# Nanobody substitutions against a concanavalin A-like lectin/glucanase

The nanobody covers a surface made of a short, largely hydrophobic helix, the strands beside it and their connecting loops. The target is a concanavalin A-like lectin/glucanase from Dothideomycetes, possibly a single domain of the protein.

Target sequence: MFLVLLFAIGVFAQSSHYLFGPSFGIRTYPGNNAIIESFETTLLPGAPTDPPQSRLAIWPGLDTSNGDLIQPIVVSSNELMYTSGCGNPGKGYWCVFASTLHNRGQITGKQAPLAGTEGVHILIKYNPSTKKYDQTVSINGKAVSTLSTSSGKANGFYMQTECQGSHKGVVNAHSYVNTTIILEKPEPGWGLRPTRIINATADKAVTADAGKTWFFKSINIKQSLAPNDYKSN

Starting nanobody: QVQLQESGGGLVQPGGSLRLSCIASGRTSYISNMGWFRQVPGKERTFVSGINWYNGDTYYVNSVKGRFTISRDRAKNTVYLQMNSLKPEDTAVYYCAALAGRDFKTYWGQGTQVTVSS

Co-folded model of the target and the binder:
């Protein structure tokens, strides 16, 4: 049981039950001085659970020093306002959009439908002229969602599978391919020290420029069972 | 949580105009999008128009493009739907909707009746 509002008596109410499943990443830790300048990946999401039900989300996210999470997001949901923004694409489809979690709310770009058989290309890049992170989400080479938001400096990343606690069923295995991360300055060894591995595997990261640019050929997220393989946090 | 209260519905002749308002209260700082749906008795609610709360981008179903205009006043936590050139087929209960919070939950108003008849 988790609490959005603490009651001093009896039963603690849990609002929004964010359950977290399979994950991979390099998040901030003591001695990690890396600042992410650019993050690029292609998500191959597989099919969502069918039929759509309460929220199931798959996303790569950047942690930032002010607490914002820059998280272009792939979502399956039966919320009508949500699905209508994506054109009510129906069976076998996700909704995808640029998004930044800021002060407990989401700042979003345009929503677009994504078939489970399609890949979605995600680029997050710091723009020093505007001091914002620019998100570009593309399907089949065409940008379908963009967003520019101010945040603290990006100091970690993770791929996350997430659901509401009422979501039930098999969440398909999926992968992030050709993940390229460019740091503000070289950080030797950085890409070789994942700090978050939960039901996931990854190819060994490589660098050809002394740790300025890191490449993961594939990060593979294992199939899971909602909610049994998922935890509150 | 977010509570929504519509106003501005009513009876109008074909070709006339109405302006709907929807005031949001509660955890309104978490709103990401607002919009309007409508429902004819015996049918599902259908999307009419939406607006991105942060950047003001607007979306419309084809049947209302050019006739309806959605707008927002973030300071008043209010979304508006200006409905012009109304037709009998626009007759419905109009519902305000908000998409809010980390989990993108949809919140609904109680609805306001719009009737277009001669």
């Amino acid at each position: 049981m988790f609490l959005v509002l603490l009651f001093a008596i009896g039963v603690f109410a849990q609002s929004s039950h964010y359950l977290f499943g399979p994950s991979f990443g390099i998040r901030t830790y003591p001695g990690n001085n890396a600042i992410i300048e650019s993050f690029e990946t292609t998500l191959l999401p597989g099919a969502p659970t069918d039929p759509p039900q309460s929220r199931l989300a798959i996303w790569p996210g950047l942690d930032t020093s002010n607490g914002d999470l820059i998280q272009p997001i792939v979502v399956s949901s039966n919320e009508l306002m949500y699905t209508s923004g994506c054109g009510n694409p129906g069976k076998g489809y996700w909704c995808v959009f640029a998004s930044t979690l800021h002060n407990r709310g989401q700042i979003t770009g345009k929503q677009a439908p994504l078939a489970g058989t399609e890949g979605v290309h995600i680029l997050i890049k710091y723009n020093p002229s505007t001091k914002k992170y620019d998100q570009t989400v593309s399907i089949n080479g065409k940008a379908v969602s963009t967003l520019s938001t101010s945040s603290g400096k990006a100091n970690g990343f993770y791929m996350q599978t997430e659901c509401q606690g009422s979501h039930k069923g098999v969440v398909n295995a999926h992968s992030y391919v050709n993940t390229t991360i460019i740091l503000e300055k070289p950080e030797p060894g950085w890409g070789l020290r994942p700090t978050r591995i939960i039901n996931a595997t990854a190819d060994k990261a490589v660098t050809a420029d002394a740790g300025k640019t890191w490449f993961f050929k594939s990060i593979n997220i294992k199939q899971s069972l909602a909610p049994n393989d998922y935890k509150s946090n | 949580q977010v509570q929504l209260q519509e106003s501005g519905g009513g009876l109008v002749q074909p070709g006339g105009s109405l302006r709907l308002s929807c005031i949001a209260s509660g955890r309104t700082s978490y709103i990401s999008n607002m919009g309007w749906f409508r429902q004819v008795p015996g049918k599902e609610r259908t999307f009419v128009s939406g607006i991105n709360w942060y950047n003001g981008d607007t979306y419309y179903v084809n049947s209302v493009k050019g006739r309806f205009t959605i707008s927002r006043d973030r300071a008043k936590n209010t979304v508006y739907l200006q409905m012009n050139s109304l037709k009998p087929e626009d007759t419905a209960v109009y519902y305000c909707a908000a998409l809010a919070g980390r989990d993108f939950k949809t919140y609904w108003g109680q609805g306001t009746q719009v009737t277009v008849s001669s």

Numbering is sequential along each chain and follows no antibody scheme. At the start, the binder's framework and CDR3 cover target helix residues Leu80, Met81 and Tyr82, while all three CDRs meet the target stretch from Arg104 to Thr108.

All structures and binding effects here are computed estimates that experiments would have to confirm. Each candidate is made from and compared with the reference, the best design so far.

## 1. Phe104Tyr

Binder Phe104, in CDR3, rests against target Tyr82, Phe97, Gln106 and Thr108. In silico, Phe104Tyr should sharply lower affinity, so the reference stays. The binder shifts, and the tyrosine lies against target Arg55 and Tyr82. The added hydroxyl probably fits poorly in this partly aromatic pocket.

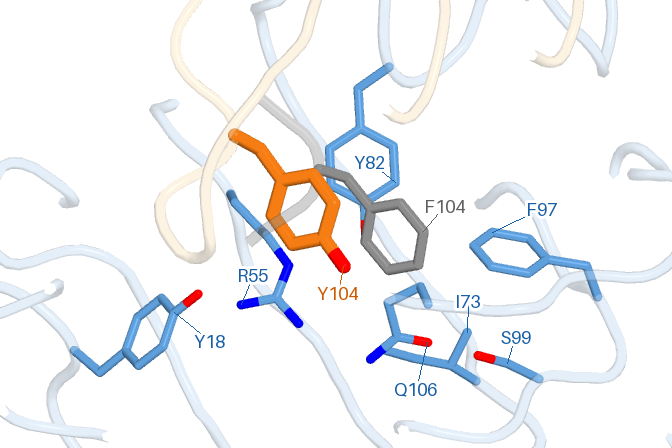
Phe104Tyr, with the old side chain gray, the new one orange, and target residues including Arg55, Tyr82 and Phe97 blue. In every panel, a dashed line is a polar contact in that particular model; some don't hold up in repeat predictions, and the text doesn't count them.

## 2. Ser32Gly

Ser32 in CDR1 touches target Gln106. What Ser32Gly is predicted to produce is much weaker binding, and serine stays. No reliable bound arrangement emerges. Glycine may both remove a small contact and loosen the loop.

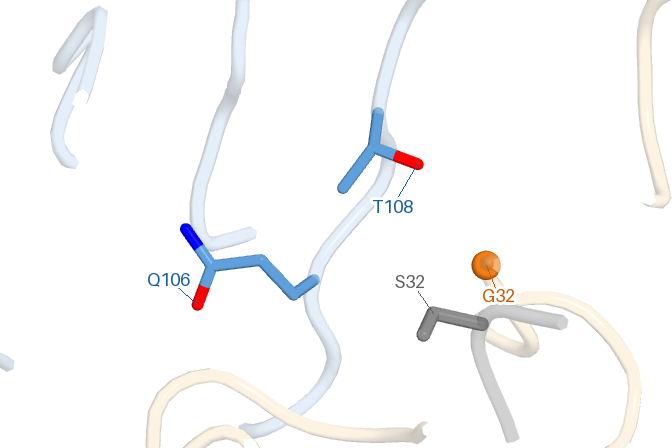
Ser32Gly beside target Gln106 and Thr108.

## 3. Tyr59Phe

Tyr59 in CDR2 only grazes target Lys110. The modelled interface after Tyr59Phe is plausibly far less stable, and the substitution is dropped. The binder cannot be placed with confidence. Only a hydroxyl is removed, and the faint original contact does not explain so large an effect.

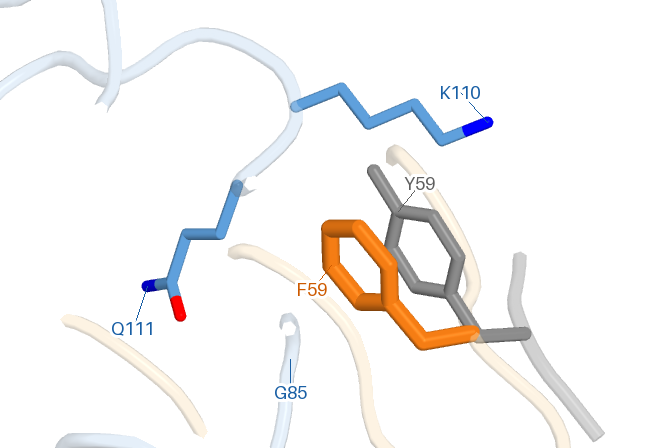
Tyr59Phe with target Gly85, Lys110 and Gln111.

## 4. Asp103Tyr

Asp103 in CDR3 contacts target Tyr18 and Arg55, and its backbone hydrogen-bonds to the latter. In silico, Asp103Tyr should raise affinity, and this candidate becomes the reference.

The tyrosine lies against target Tyr18, and its backbone bonds to target Tyr82. Binder Tyr59 and Phe104 gain contacts with target Gly85 and Ile73, respectively. Binder Arg102 loses target Tyr18 and Phe20, along with its salt bridge to Glu162. Aromatic packing may outweigh those losses.

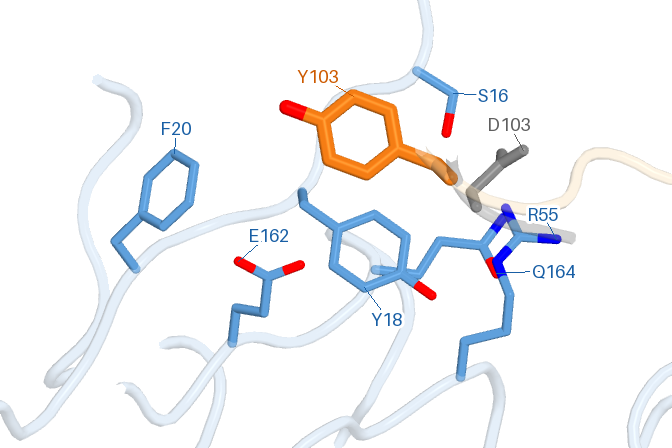
Asp103Tyr among target Tyr18, Phe20, Arg55 and Glu162.

## 5. Phe104Asp

Binder Phe104 now touches target Ile73, Tyr82, Phe97, Gln106 and Thr108, with a backbone hydrogen bond to Tyr82. The expected result of Phe104Asp is much weaker binding, so the reference holds. No dependable pose is found, probably because burying a carboxylate is costly and the ring's packing is gone.

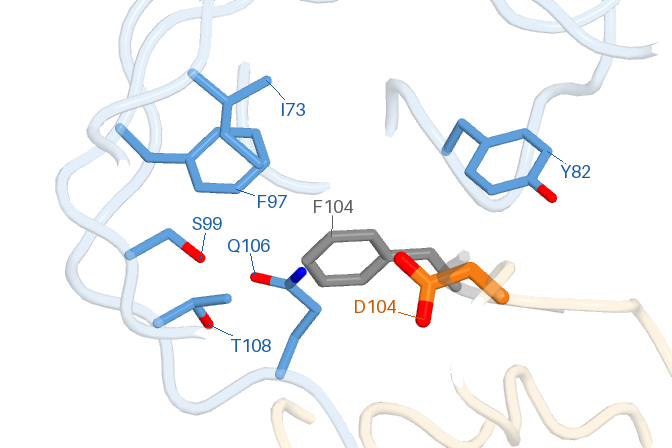
Phe104Asp with target Ile73, Tyr82 and Phe97.

## 6. Asn52Gln

Asn52 in CDR2 hydrogen-bonds to both the backbone and side chain of target Thr108. After Asn52Gln, the computed interface is plausibly far less stable, and asparagine stays. The binder's placement becomes uncertain. An extra methylene likely carries the amide past the spot where those bonds can form.

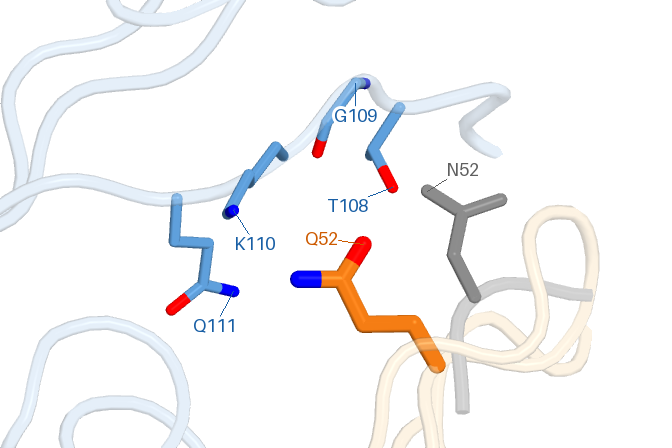
Asn52Gln near target Thr108, Gly109 and Lys110.

## 7. Tyr30Leu

Tyr30 in CDR1 leans on target Arg104. In silico, Tyr30Leu should leave affinity about the same, and it is not adopted. Leucine keeps the contact, suggesting that an aromatic ring is unnecessary here.

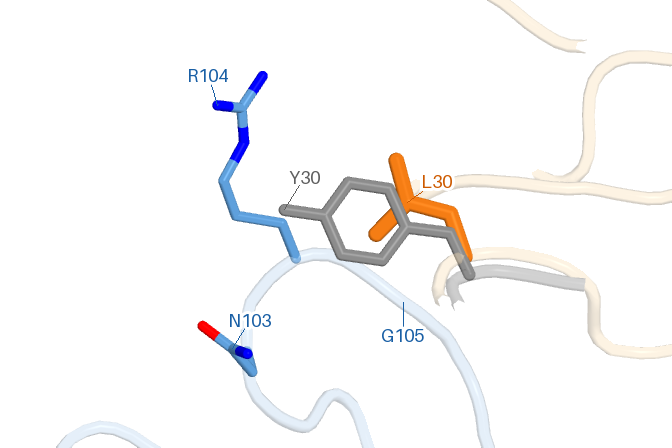
Tyr30Leu beside target Asn103, Arg104 and Gly105.

## 8. Phe104Met

Binder Phe104 still sits among target Ile73, Tyr82, Phe97, Gln106 and Thr108. What Phe104Met produces in the prediction is tighter binding, and it joins Asp103Tyr in the reference.

Methionine keeps these packing partners except Ile73, though the backbone bond to target Tyr82 goes. Binder Ser32 trades packing against target Gln106 for a hydrogen bond to its backbone, and binder Tyr59 leaves target Gly85. A flexible, nonpolar chain may fit the pocket better than a rigid ring, without the polar group that tyrosine or aspartate brings.

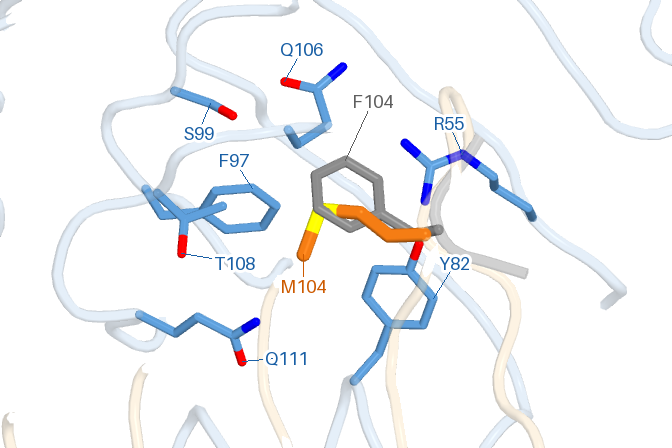
Phe104Met among target Tyr82, Phe97, Gln106 and Thr108.

## 9. Tyr103Gly

In this reference, binder Tyr103 touches target Tyr18 and bonds through its backbone to target Arg55. The modelled interface after Tyr103Gly is plausibly less stable, so tyrosine stays. Glycine's backbone bonds to target Arg55 and Tyr82, but the Tyr18 contact disappears, as does the bond from binder Arg102 to target Gln106. Backbone bonding apparently cannot replace the ring.

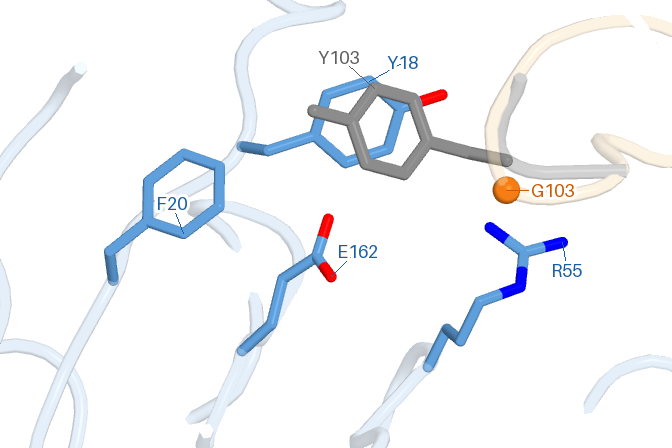
Tyr103Gly with target Tyr18, Phe20 and Arg55.

## 10. Tyr59Gln

Binder Tyr59 lies at the edge of contact with target Lys110. In silico, Tyr59Gln should make little difference to affinity, and the reference stands. Glutamine hydrogen-bonds to the backbone of target Ser84 and Gly85, perhaps merely replacing bonds to water. Given the phenylalanine result in an earlier background, a polar tip may matter more here than a ring.

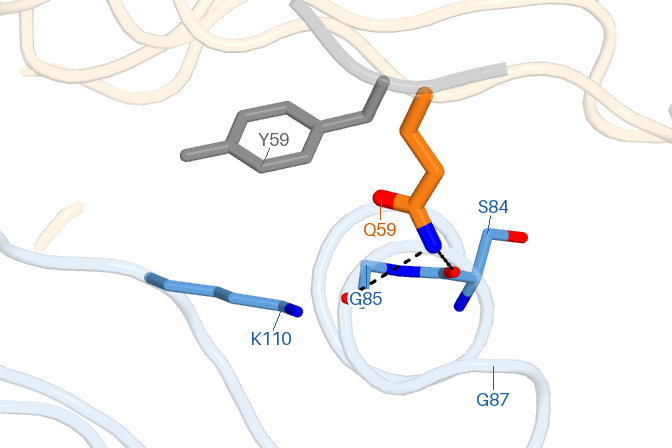
Tyr59Gln near target Ser84, Gly85 and Lys110.

## 11. Arg27Asp

Arg27 in CDR1 has no persistent contact with the target. Arg27Asp yields essentially unaltered predicted binding and is not kept. Aspartate finds no lasting partner either, although binder Tyr30 gains target Gly105. The position may be too exposed for its charge to matter, despite the nearby target Arg104.

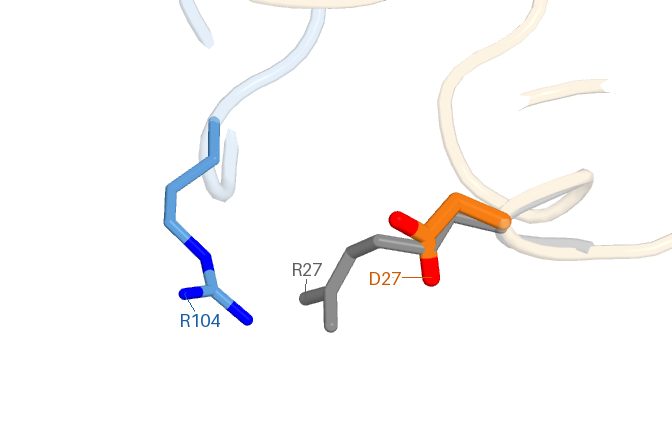
Arg27Asp and target Arg104.

## 12. Gly101Ser

Gly101 in CDR3 brushes target Arg104, Gly105 and Gln106. With Gly101Ser, the computed interface is plausibly far less stable, and glycine stays. No convincing pose results. The loop may need a backbone conformation or a close approach that a side chain prevents.

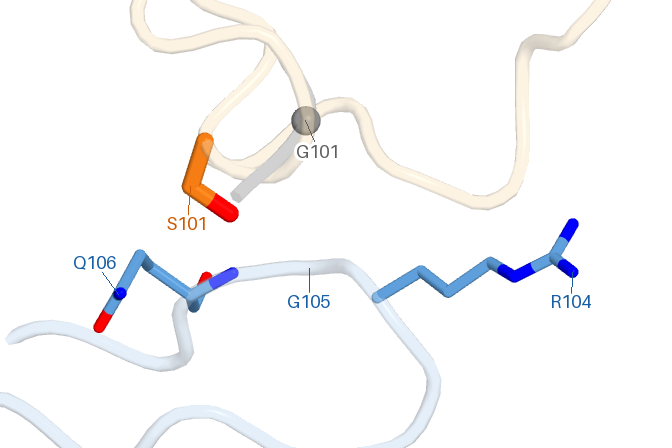
Gly101Ser laid onto the reference pose, with target Arg104, Gly105 and Gln106.

## 13. Leu99Phe

Leu99 in CDR3 sits against Met81 and Tyr82 of the target helix. In silico, Leu99Phe should greatly lower affinity, so it is dropped. The binder has no well-defined placement. Both side chains are hydrophobic, which points to the ring's size and shape as the likely problem.

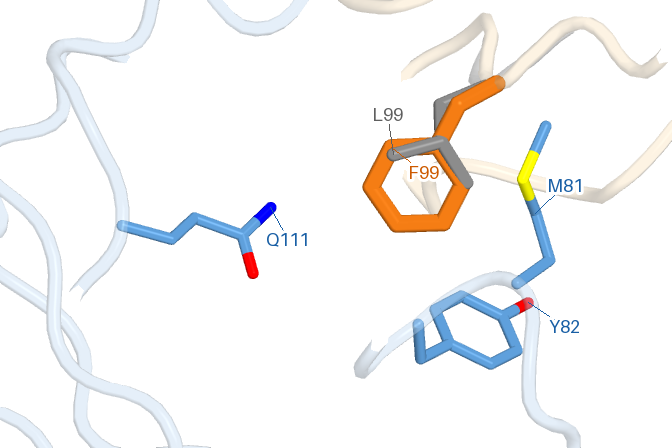
Leu99Phe beside target Met81, Tyr82 and Gln111.

## 14. Asn33Arg

Asn33 in CDR1 scarcely reaches target Met81 and Thr108. What Asn33Arg is expected to produce is tighter binding, and it enters the reference.

Arginine lies against target Gln111 and hydrogen-bonds to it. Binder Tyr30 also gains target Gly105, and the backbone of binder Met104 bonds to target Arg55. The long side chain probably spans a gap that asparagine cannot.

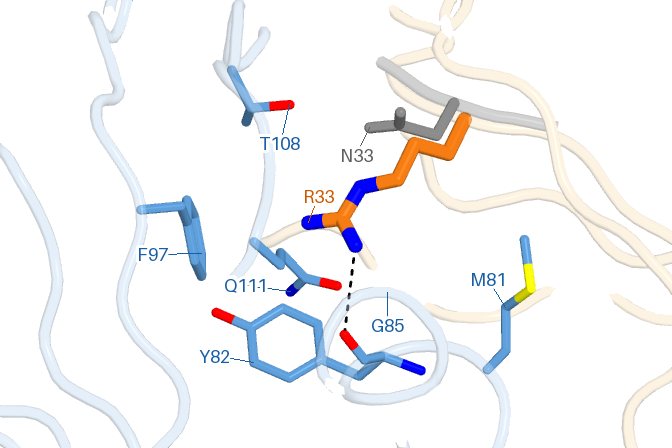
Asn33Arg with target Met81, Thr108 and Gln111.

## 15. Tyr30Lys

Binder Tyr30 now covers target Asn103, Arg104 and Gly105. The modelled interface after Tyr30Lys is plausibly about as stable as before, and the reference is unchanged. Lysine touches target Asn103 and hydrogen-bonds to its backbone, which may offset the loss of broader packing.

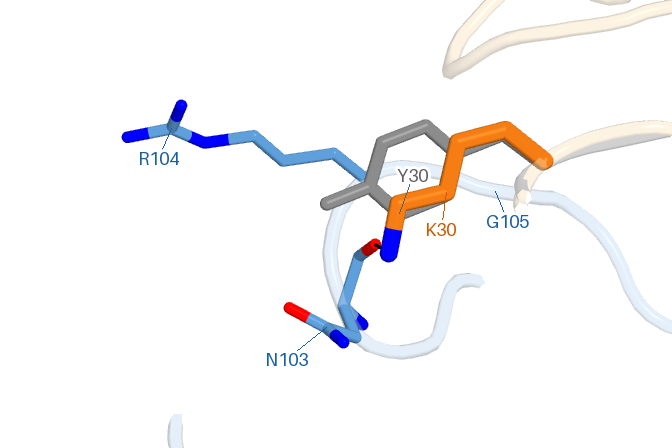
Tyr30Lys near target Asn103, Arg104 and Gly105.

## 16. Gly101Thr

Binder Gly101 remains in faint contact with target Arg104, Gly105 and Gln106. In silico, Gly101Thr should lower affinity steeply, and it is not adopted.

The binder moves, with threonine against target Tyr82 and Gln106 and its backbone bonded to target Tyr18. Binder Ser32 and Arg33 lose their hydrogen bonds to target Gln106 and Gln111. As with serine, the original arrangement seems unable to accommodate a side chain here.

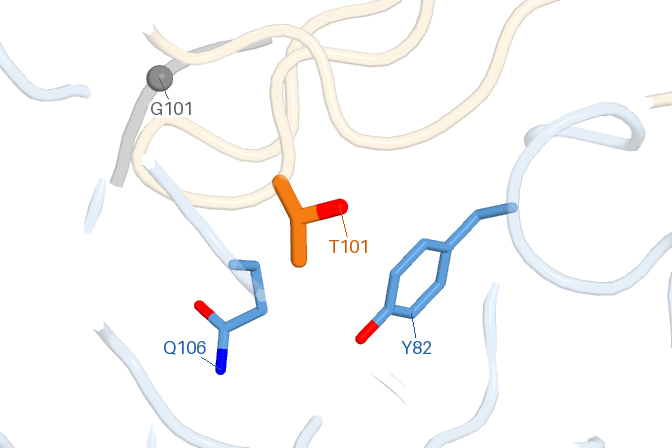
Gly101Thr with target Tyr82 and Gln106, the reference laid onto the candidate's pose.

## The resulting design

The best design is candidate 14, Asn33Arg/Asp103Tyr/Phe104Met. Its interface is modelled with confidence, and its predicted binding is far better than that of the starting nanobody.

Final sequence: QVQLQESGGGLVQPGGSLRLSCIASGRTSYISRMGWFRQVPGKERTFVSGINWYNGDTYYVNSVKGRFTISRDRAKNTVYLQMNSLKPEDTAVYYCAALAGRYMKTYWGQGTQVTVSS

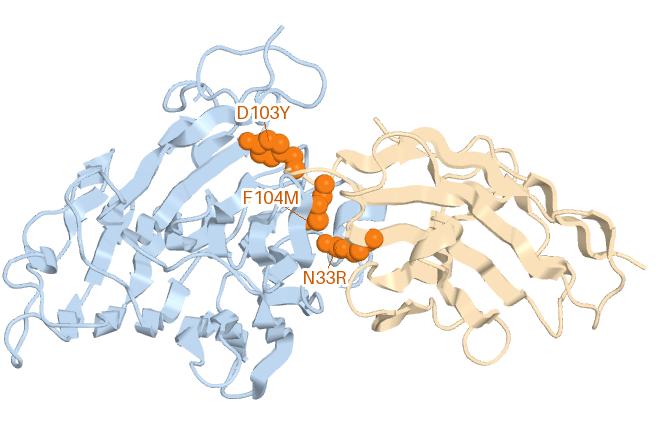
The whole complex, with the target pale blue, the binder pale orange and the Asn33Arg/Asp103Tyr/Phe104Met side chains as orange spheres.

## What this target wants from a binder

In CDR3, the predictions favor a flexible, nonpolar side chain at 104 against target Tyr82 and Phe97, and an aromatic one at 103 against target Tyr18. They also favor keeping leucine at 99 on the target helix and glycine at 101.

In the other loops, they favor polar side chains of suitable reach: Ser32 for the backbone of target Gln106, Asn52 for target Thr108 and Arg33 for target Gln111. Binder positions 27 and 30 tolerate the replacements tried, while 59 accepts tyrosine or glutamine.

The predictions argue against a hydroxyl or negative charge at binder position 104, added bulk at 99 or 101, a longer amide at 52, glycine at 32 or 103, and phenylalanine at 59.